Client: The target is a DUF2188 domain-containing protein from Leifsonia: MARLIYGKLVELTDQAVRYRFAENQDEQWDGTLVIPRADPEAWYVDGAEERSSSAAAIVAKARRAFDRTGEWPEGVAFQS

The starting antibody Fv, with heavy (HC) and light (LC) chains each numbered sequentially, is: VH: EVQLVESGGGLIQPGGSLRLSCAASGLTISNKFMSWVRQAPGKGLEWVSVIRADGDTYYADSVKGRFTISRDNSKNTLYLQMNSLRAEDTAVYYCARDSFMNNSWGQGTLVTVSS VL: DIQMTQSPSSLSASVGDRVTITCQASQDIDDGVNWYQQKPGKAPKLLIYDASFLQTGVPSRFSGSGSGTDFTFTISSLQPEDIATYYCQQIDPISLTFGQGTRLEIK

Consultant: All structures and binding effects here are computed predictions, not measurements.

Client: Is HC R97->N/LC D30->Q a favorable change for binding?

Consultant: It is predicted to be neutral, so the starting design stays. HC R97 loses its salt bridge to target E71, and LC Q30 rests against target R64 without the aspartate's charge pairing. HC F100 also leaves target A65. Neither salt bridge seems essential.

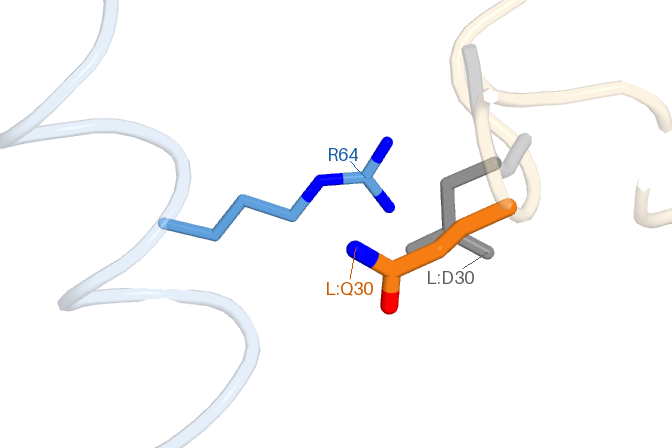
LC D30->Q beside target R64, with the old side chain gray, the new one orange and target residues blue. In every panel, a dashed line is a polar contact in that particular model; the text goes by what most predictions agree on, which may be fewer bonds.

Client: Would HC F33->N/HC F100->Q be an upgrade?

Consultant: No, a predicted downgrade. HC F33 lies against target T69 and has a backbone hydrogen bond to E71, while HC F100 covers target A65 and P73. With both rings replaced by polar amides, the candidate has no reliable placement. Lost packing may be responsible, but neither mutation can be singled out.

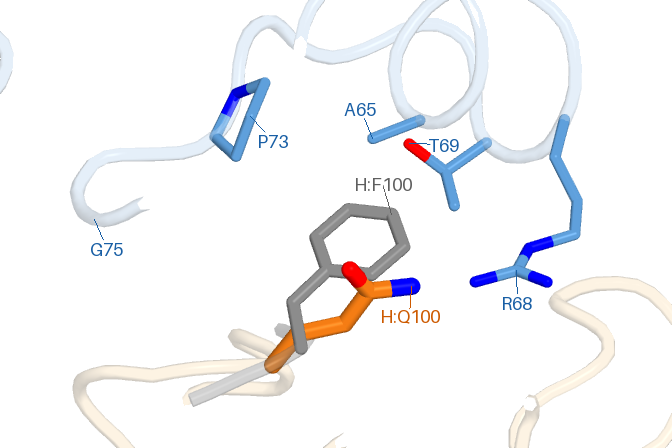
HC F100->Q among target A65, R68, T69, P73 and G75.

Client: What's the verdict on LC D31->Y?

Consultant: Unfavorable, with weaker predicted binding. The aspartate bridges target K61 and R64, two positive helix residues. Tyrosine cannot balance those charges, which may explain why the binding arrangement becomes uncertain.

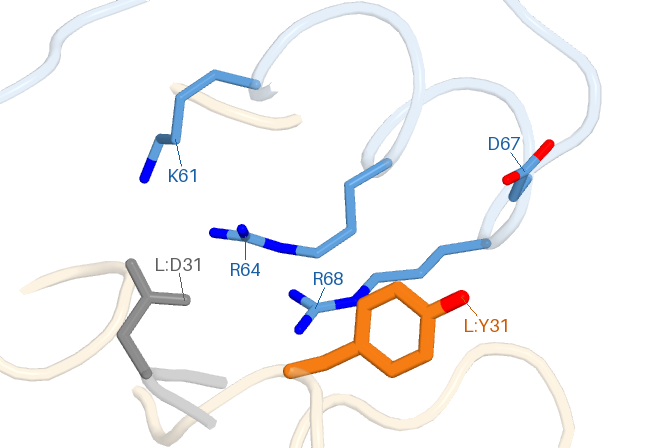
LC D31->Y laid onto the earlier pose, near target K61 and R64.

Client: Does the antibody bind better with LC G32->E/LC I91->Q?

Consultant: Yes, it is predicted to, and this becomes the best design so far. Where glycine makes no lasting contact, LC E32 lies against target R64 and R68 and forms a salt bridge with R64, while LC D30 loses its own. LC Q91 only grazes target R68, where isoleucine packs. The new acid plausibly suits this positive helix, though the mutations share the credit.

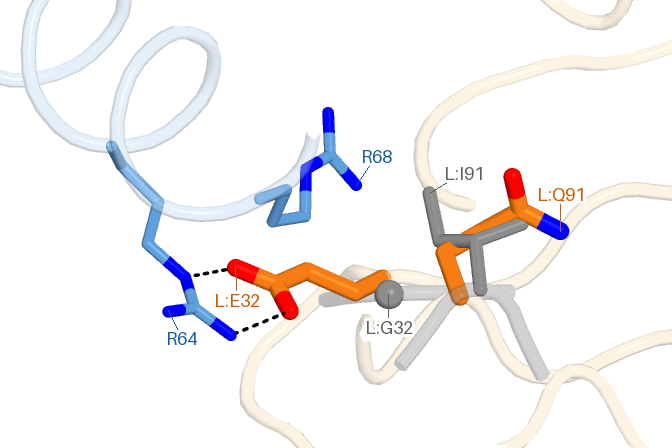
LC G32->E/LC I91->Q with target R64 and R68.

Client: Would adding LC P93->L hurt?

Consultant: Yes, it's predicted to hurt. Leucine touches target R68 as proline does, but LC E32 loses its packing there. Proline's rigid ring may help shape the site around that arginine.

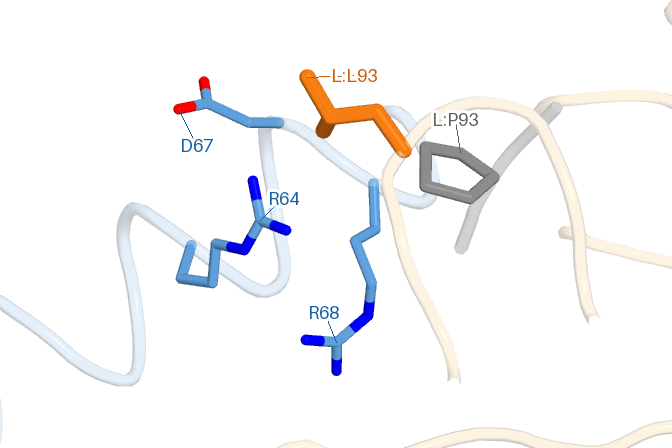
LC P93->L near target R64, D67 and R68.

Client: Does HC R52->T tighten or loosen the complex?

Consultant: It loosens the modelled complex greatly. HC R52 donates hydrogen bonds to the backbone of target D67 and R68 and leans on T69, at the helix end. Threonine is probably too short to reach those carbonyls, and no dependable pose remains.

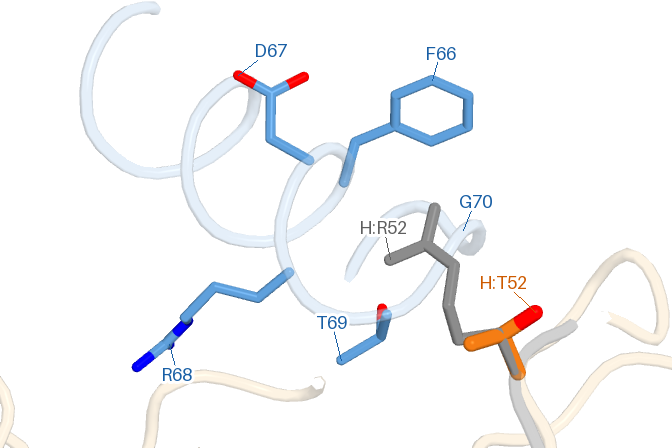
HC R52->T laid onto the earlier pose, beside target D67, R68 and T69.

Client: Is HC A53->V/LC Y49->D favorable?

Consultant: No, it is predicted to be strongly unfavorable, with no settled placement. HC A53 makes a backbone-to-backbone hydrogen bond with target T69 and fits against G70 and E71. Framework residue LC Y49 just brushes target A77. Branched valine might crowd that close approach, but the new aspartate could also be responsible.

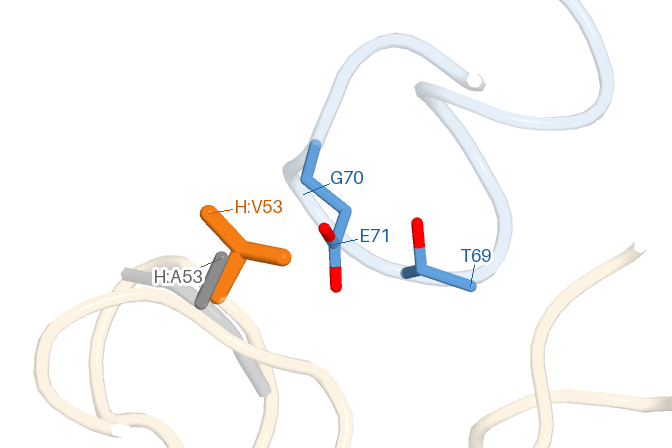
HC A53->V laid onto the earlier pose, by target T69, G70 and E71.

Client: Suppose someone swaps in LC F53->Y/LC Q91->N. Is that an upgrade?

Consultant: No, a computed downgrade. The pose shifts, and the LC 53 ring goes from target A77, F78 and Q79 to Y6, Q25 and A77. LC N91 gains a backbone hydrogen bond with target R68, and LC D30 regains target R64, but LC E32 and LC P93 stop packing against R68. The gains apparently fail to repay the rearrangement.

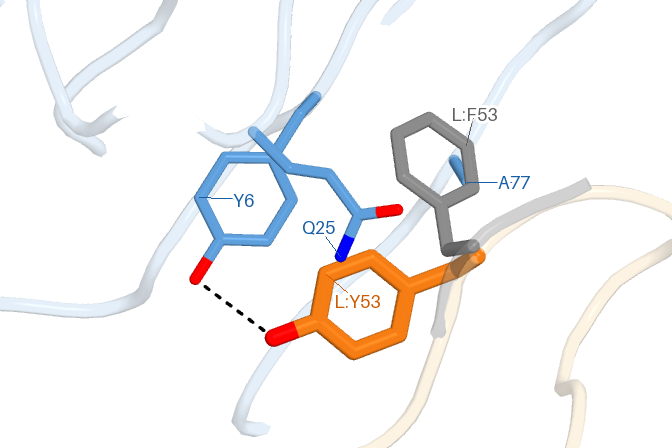
LC F53->Y near target Y6, Q25 and A77, with the old binder laid onto the new pose.

Client: What's the verdict on LC F53->I?

Consultant: Favorable: predicted binding strengthens, making this the best design so far. Isoleucine keeps target A77 and Q79 while giving up F78, and LC Q91 gains a hydrogen bond to target R68. A compact hydrophobic side chain may sit better on this strand than a ring.

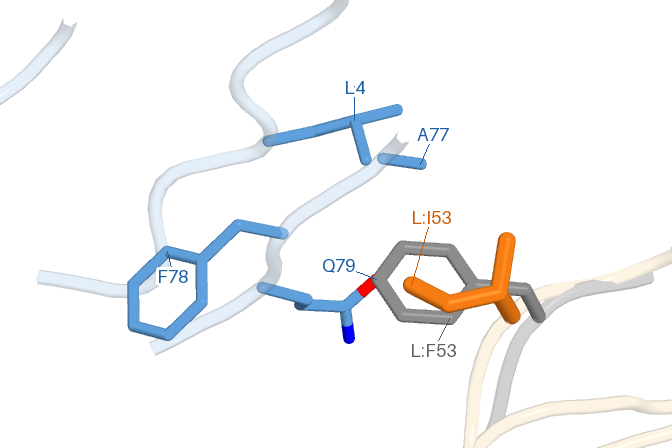
LC F53->I with target L4, A77, F78 and Q79.

Client: Is binding better with HC R52->F?

Consultant: No, it is predicted to be far worse, and the placement is unreliable. Phenylalanine offers bulk but cannot donate arginine's hydrogen bonds to target D67 and R68. Together with threonine, this suggests the position needs both reach and donors.

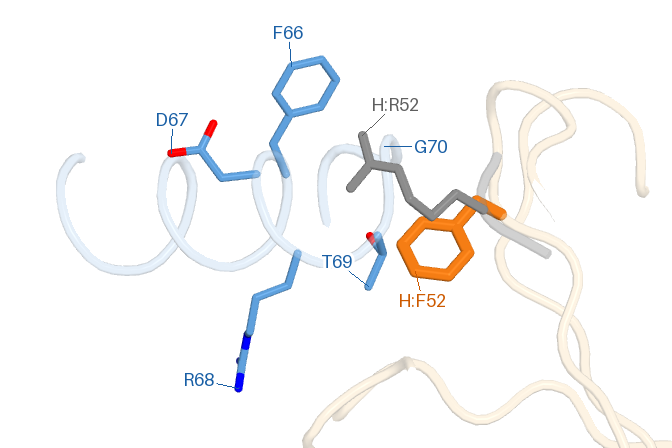
HC R52->F beside target D67, R68 and T69.

Client: Would HC N31->D/LC P93->L hurt?

Consultant: Yes, it's expected to hurt badly, leaving no convincing pose. HC N31 skims target E71, which an aspartate might repel, and LC P93 rests on target R68. The leucine is already unfavorable alone, but each mutation's share here is unclear.

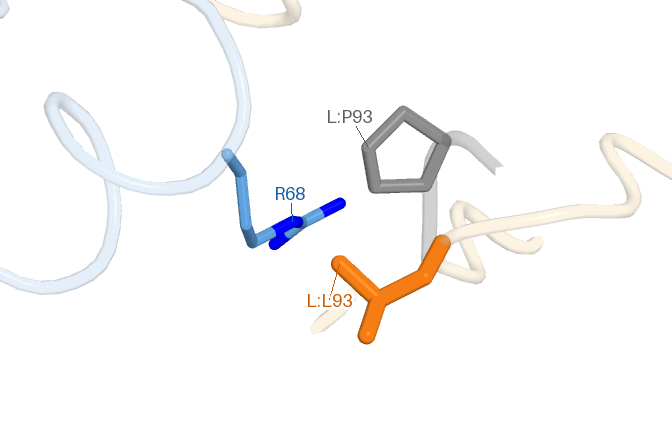
LC P93->L next to target R68.

Client: Does HC N31->D/HC F33->V tighten or loosen the complex?

Consultant: It loosens the computed complex. HC D31 still skims target E71, and HC V33 keeps the T69 packing and E71 backbone bond. Elsewhere, HC F100 stops packing on target T69 and LC Q91 on target R68, while LC S52 gains a hydrogen bond to target Q79. The mutated residues' own contacts don't explain the result.

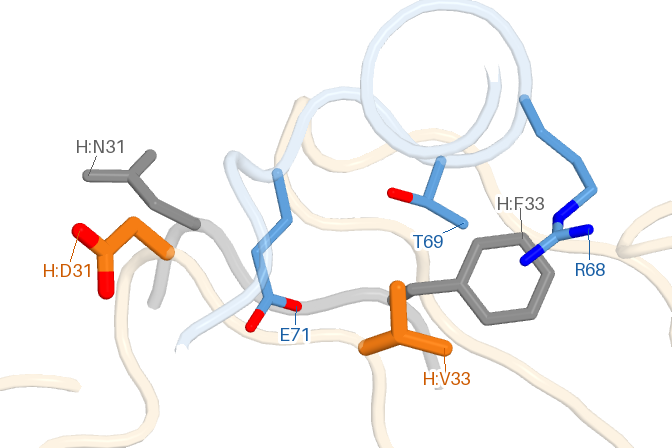
HC N31->D/HC F33->V with target R68, T69 and E71.

Client: Is LC Y49->I a favorable change?

Consultant: No, the prediction is unfavorable. Tyrosine lightly touches target A77, and isoleucine lightly touches Y6 and A77, but the antibody docks differently. This framework residue may help set the orientation.

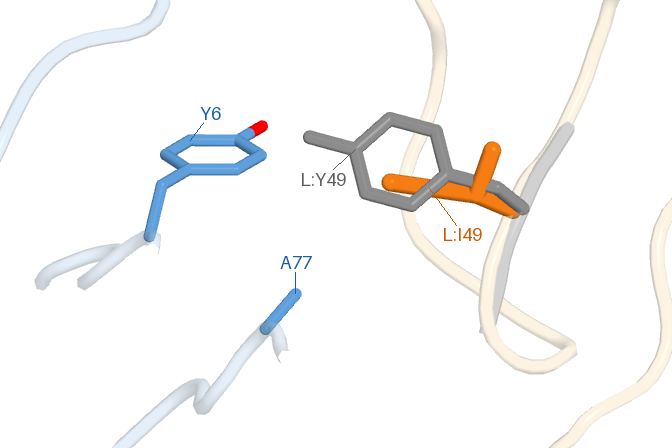
LC Y49->I near target Y6 and A77, with the old binder laid onto the new pose.

Client: Would HC F100->Q/LC D31->Y be an upgrade?

Consultant: No, the prediction is a wash, and neither is kept. HC 100 trades packing on target R68 and T69 for scattered light contacts, and LC 31 trades its salt bridge with target K61 for packing. Tyrosine may cost less than before because LC E32 now holds target R64, though the paired mutation clouds that comparison.

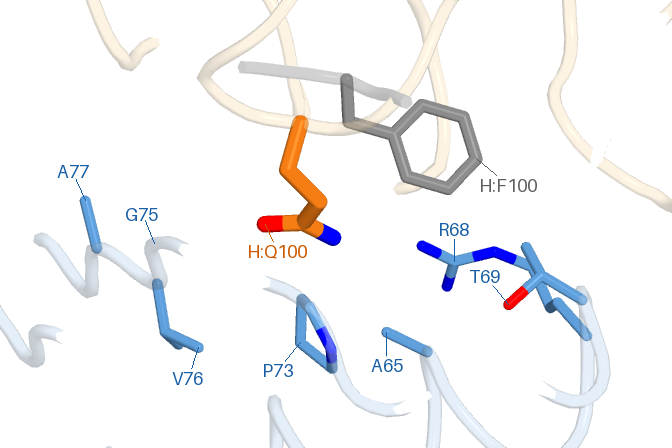
HC F100->Q among target A65, R68, T69, P73, G75 and V76.

Client: What's the verdict on HC F33->M/HC A53->G?

Consultant: Favorable, with stronger predicted binding, so this is now the best design so far. Methionine preserves the packing on target T69 and the backbone bond to E71. Glycine keeps the T69 backbone bond but sheds contact with G70 and E71. HC F100 moves off target T69 onto Y6, G75 and V76, and LC Q91 loses its hydrogen bond. The slimmer, more flexible pair may let the heavy chain settle better.

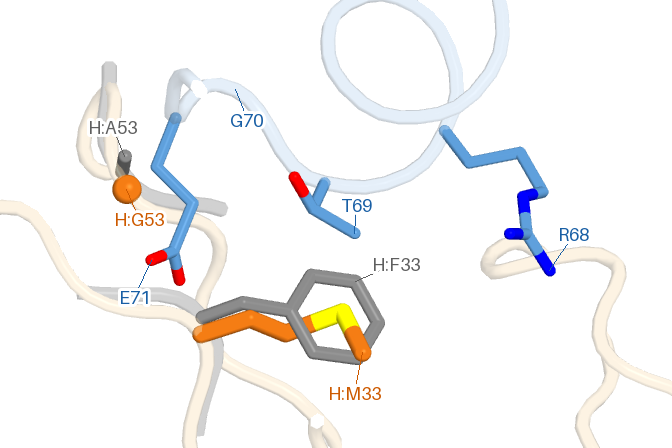
HC F33->M/HC A53->G with target R68, T69, G70 and E71.

Client: Would HC S99->N hurt?

Consultant: Yes, it's predicted to. Neither side chain holds a steady target contact, yet HC F100 leaves target Y6, G75 and V76, while LC Q91 regains its bond to target R68. An indirect effect on loop shape is possible, but the contacts don't settle it.

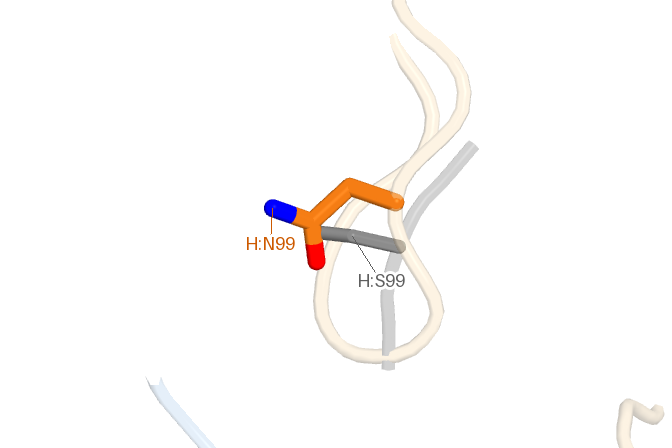
HC S99->N, with no target residue close enough to draw.

Client: Does HC F100->N tighten or loosen the complex?

Consultant: Neither; modelled binding is about the same, so phenylalanine stays. Its ring covers target Y6, G75, V76 and A77, whereas asparagine merely grazes R68. HC M101 picks up target V76 and releases E74, perhaps compensating. Losing the ring's packing therefore seems insufficient to explain the previous candidate's result.

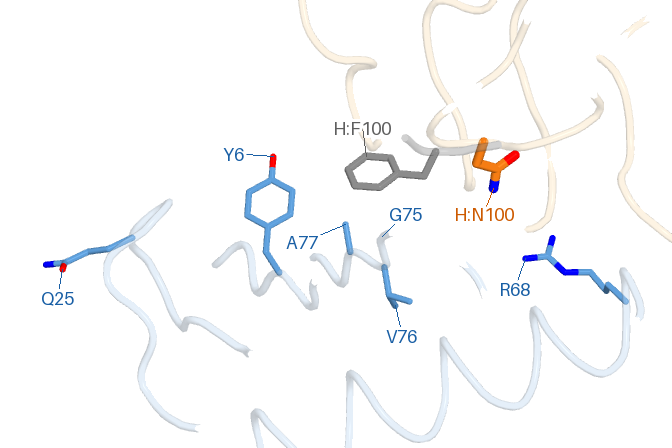
HC F100->N among target Y6, R68, G75, V76 and A77.

Client: Which design is best overall?

Consultant: The one carrying HC F33->M/HC A53->G/LC G32->E/LC F53->I/LC I91->Q. It is predicted to bind far better than the start, with moderate confidence in its interface: VH: EVQLVESGGGLIQPGGSLRLSCAASGLTISNKMMSWVRQAPGKGLEWVSVIRGDGDTYYADSVKGRFTISRDNSKNTLYLQMNSLRAEDTAVYYCARDSFMNNSWGQGTLVTVSS VL: DIQMTQSPSSLSASVGDRVTITCQASQDIDDEVNWYQQKPGKAPKLLIYDASILQTGVPSRFSGSGSGTDFTFTISSLQPEDIATYYCQQQDPISLTFGQGTRLEIK

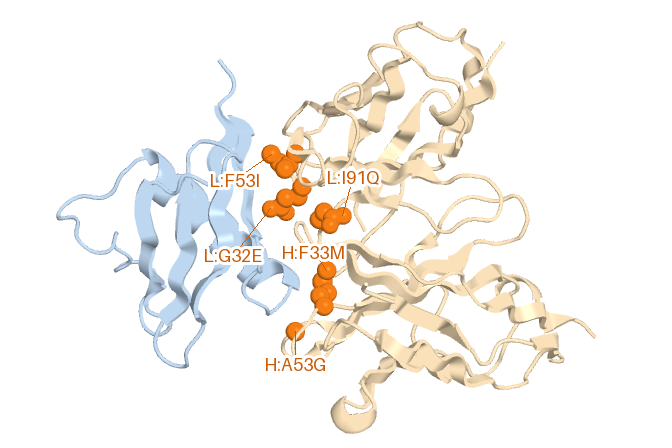
The final complex, with the target pale blue, the binder pale orange and side chains that differ from the start as orange spheres.

Client: What does this target want from a binder?

Consultant: At the helix end, target D67 to T69, the predictions favor a long hydrogen-bond donor, HC R52, alongside flexible HC M33 paired with tiny HC G53. Facing target K61, R64 and R68, the favored design has acids at LC 31, 32 and 50, with LC Q91 and LC P93 against R68. On the strand at target A77 and Q79, compact, hydrophobic LC I53 is preferred.

The predictions argue against replacing HC R52, LC P93 or LC Y49, and against asparagine at HC 99. Valine at HC 33 or 53 and aspartate at HC 31 are suspect, though seen only in paired mutations. HC F100 can tolerate polar replacements, so extensive contact alone does not show which residues carry the interface.